# A nanobody interface with methylated-DNA--[protein]-cysteine S-methyltransferase

The target was methylated-DNA--[protein]-cysteine S-methyltransferase from uncultured Helicobacter sp.

Target sequence: MVLVKCVLTPIGKLYVGAENEQIVALDMSRLEGDEASNHPLLCEAARQLEAYFSKKLRTFSLPLNPSGSAFQKAVWRELCAIPYGEVRSYQEIACAVGNAKASRAVGNANNKNPLMIIVPCHRVLSHSYHTLGFSPKALGGYAFGLETKQYLLRLEGVL

Starting nanobody: ELQLVESGGGLVQAGGSLTVSCAASGFTFSEYLSGWSRQAPGKERELVAAINPEGRTRYADTVKGRFTISRDNAKNTLYLQMNSLKPEDTAMYYCAKLDTKGPFHEFYWGQGTQVTVSG

Here is the predicted structure of the unmutated complex.
Amino acid sequence: MVLVKCVLTPIGKLYVGAENEQIVALDMSRLEGDEASNHPLLCEAARQLEAYFSKKLRTFSLPLNPSGSAFQKAVWRELCAIPYGEVRSYQEIACAVGNAKASRAVGNANNKNPLMIIVPCHRVLSHSYHTLGFSPKALGGYAFGLETKQYLLRLEGVL
Amino acid sequence: ELQLVESGGGLVQAGGSLTVSCAASGFTFSEYLSGWSRQAPGKERELVAAINPEGRTRYADTVKGRFTISRDNAKNTLYLQMNSLKPEDTAMYYCAKLDTKGPFHEFYWGQGTQVTVSG
Repeated sequence: MVLVKCVLTPIGKLYVGAENEQIVALDMSRLEGDEASNHPLLCEAARQLEAYFSKKLRTFSLPLNPSGSAFQKAVWRELCAIPYGEVRSYQEIACAVGNAKASRAVGNANNKNPLMIIVPCHRVLSHSYHTLGFSPKALGGYAFGLETKQYLLRLEGVL
Repeated sequence: ELQLVESGGGLVQAGGSLTVSCAASGFTFSEYLSGWSRQAPGKERELVAAINPEGRTRYADTVKGRFTISRDNAKNTLYLQMNSLKPEDTAMYYCAKLDTKGPFHEFYWGQGTQVTVSG
């Protein structure tokens, strides 16, 4: 059963889910599950999120189990390798997972990320950022809204 | 080689106290999120206590006020002091530390030590 905690952040309420002593969800939408706001792992996740938003934490240290296809997990692993304050293009991620022609599939996997922020899908931009800078067009899409993506990138010092 | 060795389990009467310990080799507890989980027969594993590198502790509601996690950095040992024990605390108790190899970190568990609360 998924255990859920709500965390107040500068971008609104975030919902953190844990199952089998692993973090399985972090989302702006409510999660199905039992409220467990005092669960030790969920409390530690909340602390790390608070530290991240306060610029006191750059690397999350939590047990993660995002559910997805093998390809989705390969993409999400590459997202986790993008350092705080850096970005990659969809094409660069496609190359890293071994299929340079899979940029659209990477975008779809990026949008299916169950662990926003912790798996840093906000750090992936359109290839055009190399020529257009960080204009709205170059930022590309984001499952949780462009304003949220801009906020996270500004927090990390990209913007 | 990373190893976690739990000890101190045993039979205790309800209302009693017991301390379990976990000696670590191959890593330093103070650098990782660590904790204690338990699993009773037929039940899911439950993380009952955690301590982070900064020393902040968290407890499951089922044990809050009765259990205390602590860390001795000089001995590289994690402890769980269990007071006011109840029959429902009967379980195998596992020491855990966060394994940070690879991007999807997982808890690494010891072999466990049995705690049985009678009465």

All structures and binding effects described here were predicted by computation, and none was measured.

## CDR3 and the helix bearing target W76

The first mutant changed F to D at position 104 in the binder's CDR3, where the ring had rested against target P66, W76, R77 and C80. Compared with the starting baseline, it ranked far lower for predicted binding and was dropped. No reliable pose emerged, probably because a short, charged side chain was costly to bury on this largely nonpolar patch.

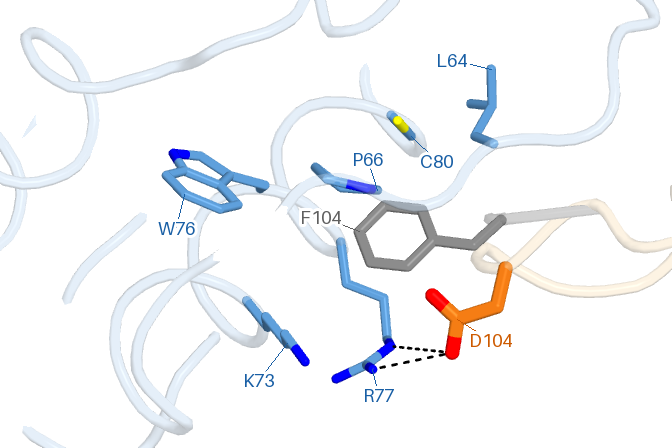
F to D at position 104, with the old side chain gray, the new one orange, and target residues including P66, W76, R77 and C80 blue. Here and below, any dashes link polar atoms that lie close in one sampled model; the discussion ignores those that don't recur across predictions.

Changing F to I at position 104 replaced the same ring with a branched hydrocarbon. This mutant was classed as affinity-enhancing in the prediction and became the baseline. I104 lay against target L64, R77 and C80, suggesting that a nonpolar side chain could serve here without being aromatic.

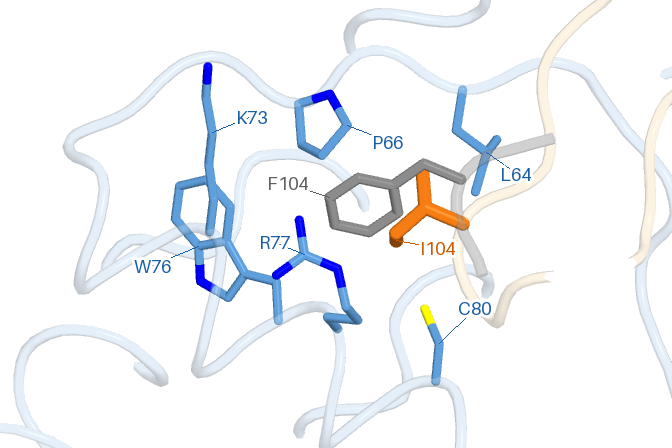
F to I at position 104, near target L64, W76, R77 and C80.

## CDR3 and the loops around target P63 and E21

One mutant combined Y to R at position 59, L to Y at position 98 and F to Y at position 107. Y59 in CDR2 had only grazed target N38 and P40, while in CDR3, L98 had covered target S61, L62 and P63, and F107 had met P63. With these changes, the binder's hold was expected to loosen greatly, and none was kept. The binder could not be placed with confidence, and no single change could be blamed.

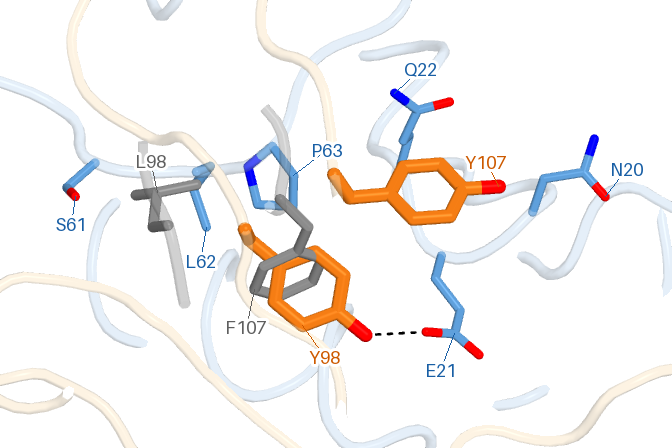
L to Y at position 98 and F to Y at position 107, near target E21, S61, L62 and P63.

Changing F to W at position 107 enlarged the ring resting on target P63. Its predicted effect was to strengthen binding, and it joined I104 in the baseline. W107 still touched P63, but also lay against target E21 and hydrogen-bonded to its backbone. The indole likely helped by offering a broader face and an NH donor that phenylalanine lacks.

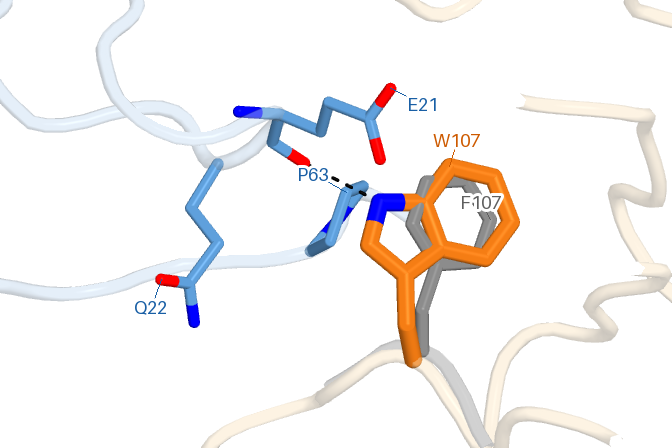
F to W at position 107, beside target E21, Q22 and P63.

Next came H to L at position 105. In the baseline, H105 hydrogen-bonded to the backbone of target F60, and its own backbone paired with that of target L64. The mutant ranked far below the baseline for computed binding and was set aside. It had no dependable pose, perhaps because leucine's side chain could not supply the hydrogen bond.

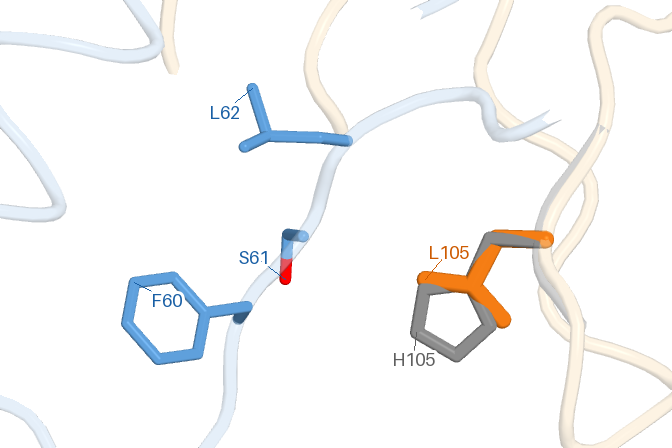
H to L at position 105, beside target F60, S61 and L62.

Changing W to M at position 107 replaced the indole that spanned target E21 and P63. The prediction classed this mutant as strongly affinity-reducing, so W107 stayed. No convincing complex was obtained. Flexible methionine presumably reproduced neither the flat face nor the bond to the E21 backbone.

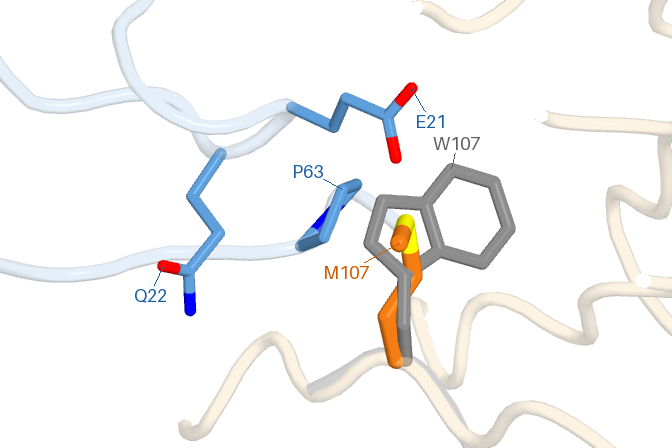
W to M at position 107, overlaid on the baseline pose beside target E21, Q22 and P63.

## CDR1 and target E44

In CDR1, changing L to I at position 33 reshaped a side chain that leaned on target E44. With isoleucine present, the modelled grip loosened sharply, and L33 was retained. I33 still touched E44, but binder N52 lost its hydrogen bond to that residue. Branching closer to the backbone may have disturbed this neighboring contact.

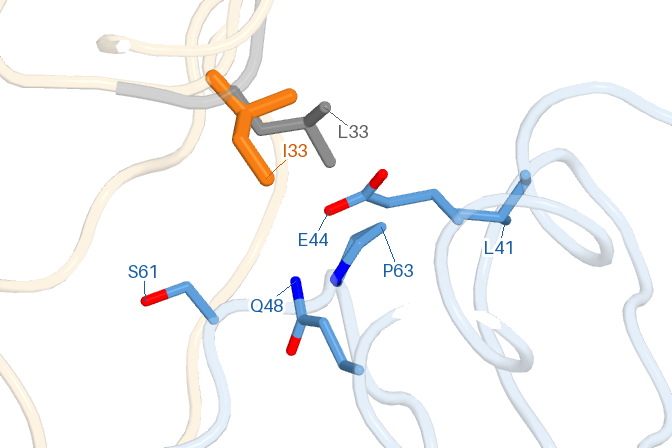
L to I at position 33, near target L41, E44 and Q48.

## Along CDR3 and its neighboring loops

Another mutant joined L to Y at position 98, I to L at position 104 and W to T at position 107. On the target, L98 had touched S61 through P63, I104 had touched R77 and C80, and W107 had bridged E21 and P63. The predicted effect was much weaker binding, and the baseline stood. No trustworthy pose was found. Losing the indole was a plausible cause, though it was not isolated.

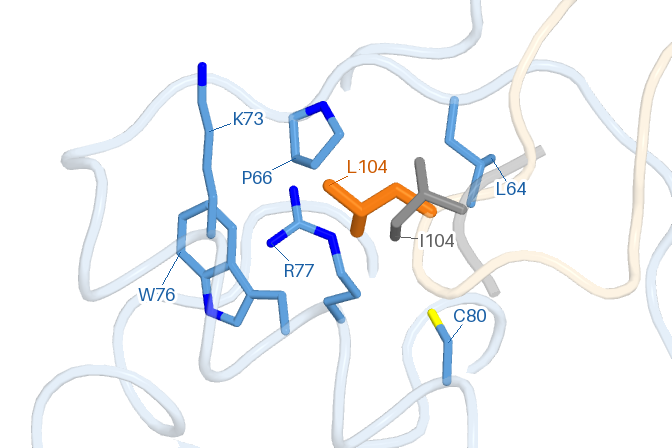
I to L at position 104, near target W76, R77 and C80.

The changes L to V at position 98, P to A at position 103 and W to Y at position 107 were made together. L98 and W107 had shared target P63, and P103 had rested on target R77 and C80. Against the baseline, this mutant ranked far lower for predicted binding and was discarded. Its placement was uncertain, but shrinking all these side chains may have left CDR3 poorly packed.

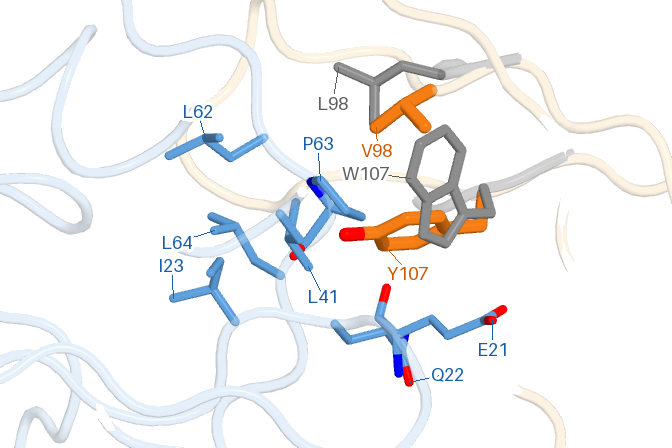
W to Y at position 107 and L to V at position 98, overlaid on the baseline pose near target E21, L62 and P63.

Changing E to P at position 106 altered a residue that merely brushed target P63 and L64. It was computed to be severely affinity-reducing and was not kept. There was no reliable pose, and such light contacts did not explain the loss. Proline may have forced an unsuitable backbone shape between binder H105 and W107.

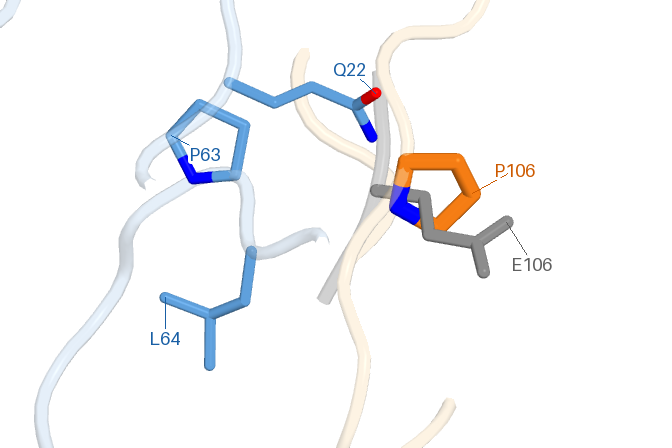
E to P at position 106, beside target Q22, P63 and L64.

Changing H to V at position 105 replaced the residue bonded to the backbones of target F60 and L64. With valine there, the hold was predicted to slacken greatly, so H105 remained. V105 lay against target S61, L62 and P63 without either bond, and binder T100 gained contact with S61. Binder E46 and N52 lost hydrogen bonds to target E21 and E44, respectively, although binder R56 no longer sat near the like charge of target R47. The new packing apparently could not make up for the lost polar contacts.

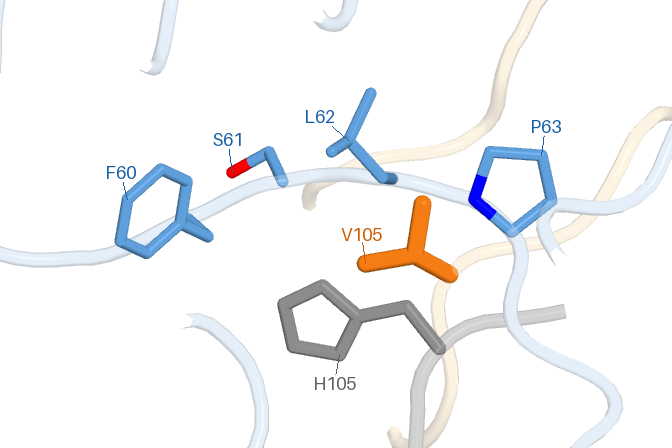
H to V at position 105, beside target F60, S61, L62 and P63.

A further mutant carried L to G at position 33, R to N at position 58 and H to L at position 105. On the target, L33 had met E44, R58 of CDR2 had met P40 and C43, and H105 had bonded to F60 and L64. Together the changes greatly weakened modelled binding and were dropped. No pose was secure. L105 had been damaging alone and may have sufficed here.

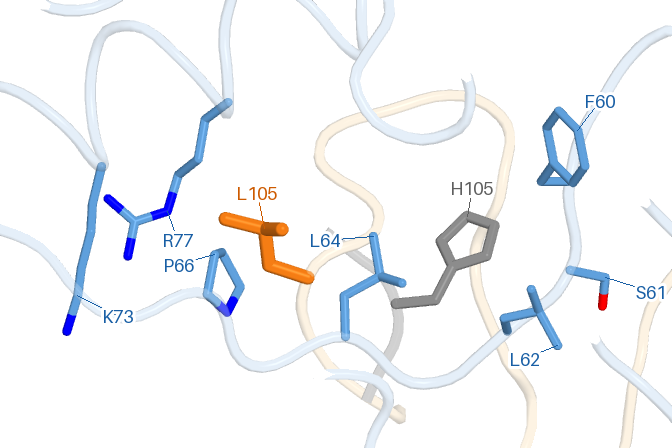
H to L at position 105, near target F60, L62 and L64.

Changing E to D at position 106 shortened the acid that skimmed target P63 and L64. The mutant ranked about level with the baseline for predicted binding, and E106 stayed. D106 formed a hydrogen bond to target Q22, which perhaps gained little over bonding to water.

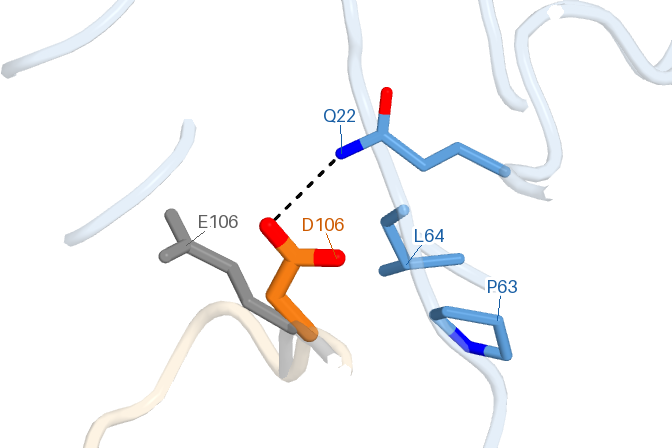
E to D at position 106, beside target Q22, P63 and L64.

Next, L to P at position 33 accompanied I to S at position 104 and E to S at position 106. The old residues had contacted, in turn, target E44, the R77 and C80 patch, and, faintly, P63 and L64. The set was predicted to be strongly affinity-reducing and was rejected. It gave no credible pose. Lost nonpolar packing at 104 or proline strain at 33 could have contributed.

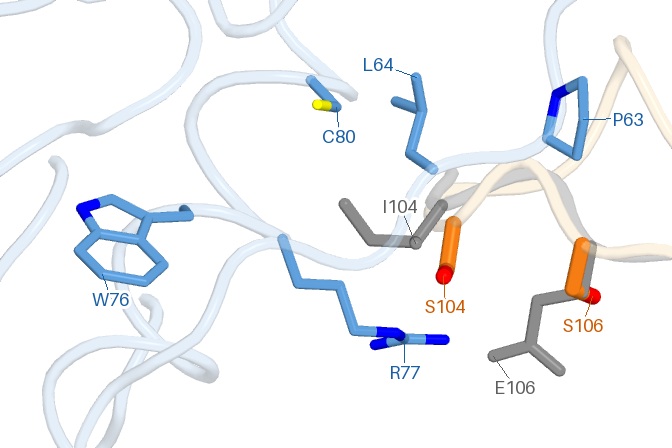
I to S at position 104 and E to S at position 106, overlaid on the baseline pose near target P63, L64, R77 and C80.

Another mutant combined E to K at position 31, R to Y at position 58 and I to F at position 104. E31 in CDR1 had made no lasting contact, R58 had touched target P40 and C43, and I104 had touched target R77 and C80. With this set present, the hold was predicted to tighten, and it became the baseline.

K31 likewise found no steady partner. Y58 kept the old contacts and added packing and a hydrogen bond with target E44. F104 reached target L64, P66 and W76 as well as R77 and C80, and took over the backbone pairing with L64. Binder H105 now bonded to the backbone of target L62, while binder P103 left C80. Because phenylalanine had earlier ranked below isoleucine at 104, Y58 was a plausible contributor, but no mutant isolated it.

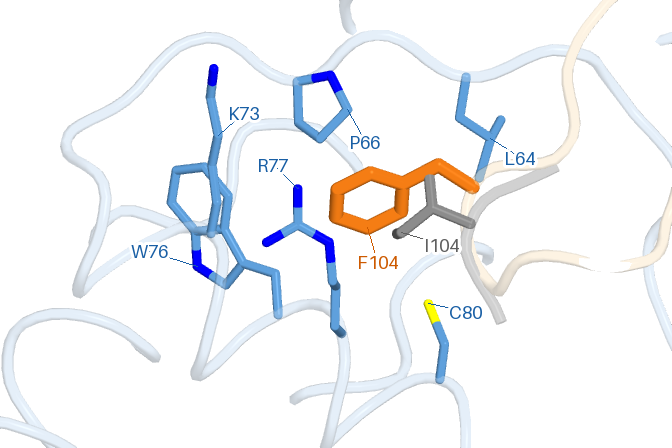
I to F at position 104, near target L64, P66, W76, R77 and C80.

Changing W to R at position 107 put a positive charge where the indole had met target E21 and P63. Its computed effect was to weaken binding, and W107 was kept. R107 hydrogen-bonded to the backbone of target N20 and lay along E21, Q22 and P63, while binder D99 gained contact with target S61. However, binder L98 lost target S61 and L62, and binder A60 lost target P40, suggesting that arginine fitted at the expense of packing elsewhere.

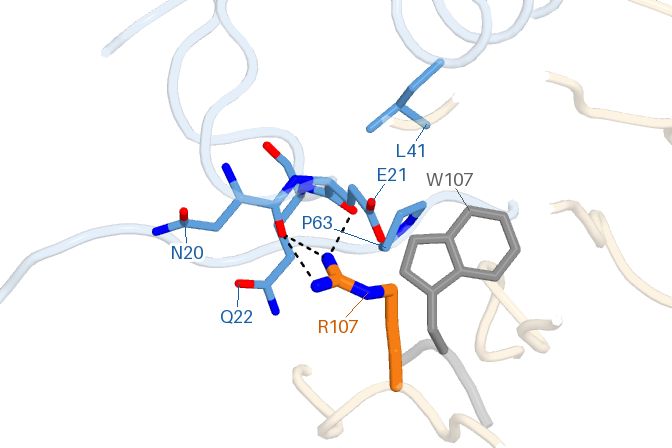
W to R at position 107, near target N20, E21, Q22 and P63.

## The interface as a whole

The best design differed from the start by E to K at position 31, R to Y at position 58 and F to W at position 107. It ranked far above the start for predicted binding, with a confidently modelled interface.

Final nanobody: ELQLVESGGGLVQAGGSLTVSCAASGFTFSKYLSGWSRQAPGKERELVAAINPEGRTYYADTVKGRFTISRDNAKNTLYLQMNSLKPEDTAMYYCAKLDTKGPFHEWYWGQGTQVTVSG

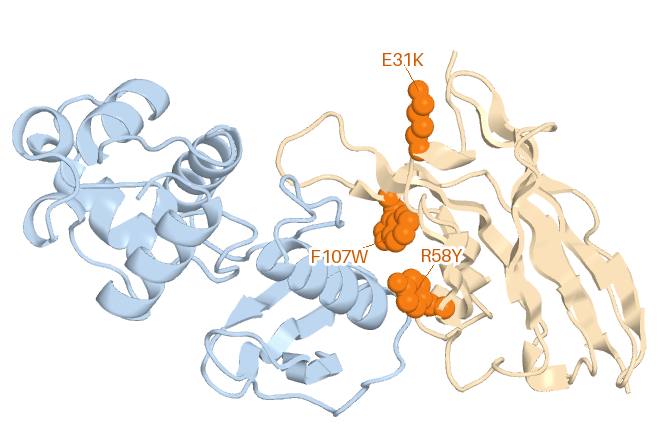
The final complex, with the target pale blue, the binder pale orange, and side chains that differ from the start as orange spheres.

The predictions favored tryptophan at binder position 107 to span target E21 and P63, and histidine at 105 to bond with the target's loop backbone. Position 104 suited a sizable nonpolar residue, isoleucine or phenylalanine, against target R77 and C80. The best model also placed binder L33, N52 and Y58 around target E44, L98 over target S61 through P63, and E54 in a salt bridge with target R47. Framework residues S37, R45, L47 and W109, never varied, surrounded target E21.

The predictions argued against aspartate at 104, aliphatic residues at 105, proline at 106, flexible replacements for W107 and isoleucine at 33. Overall, they favored side chains that packed closely while preserving hydrogen bonds to the target's loop backbones and to its E44.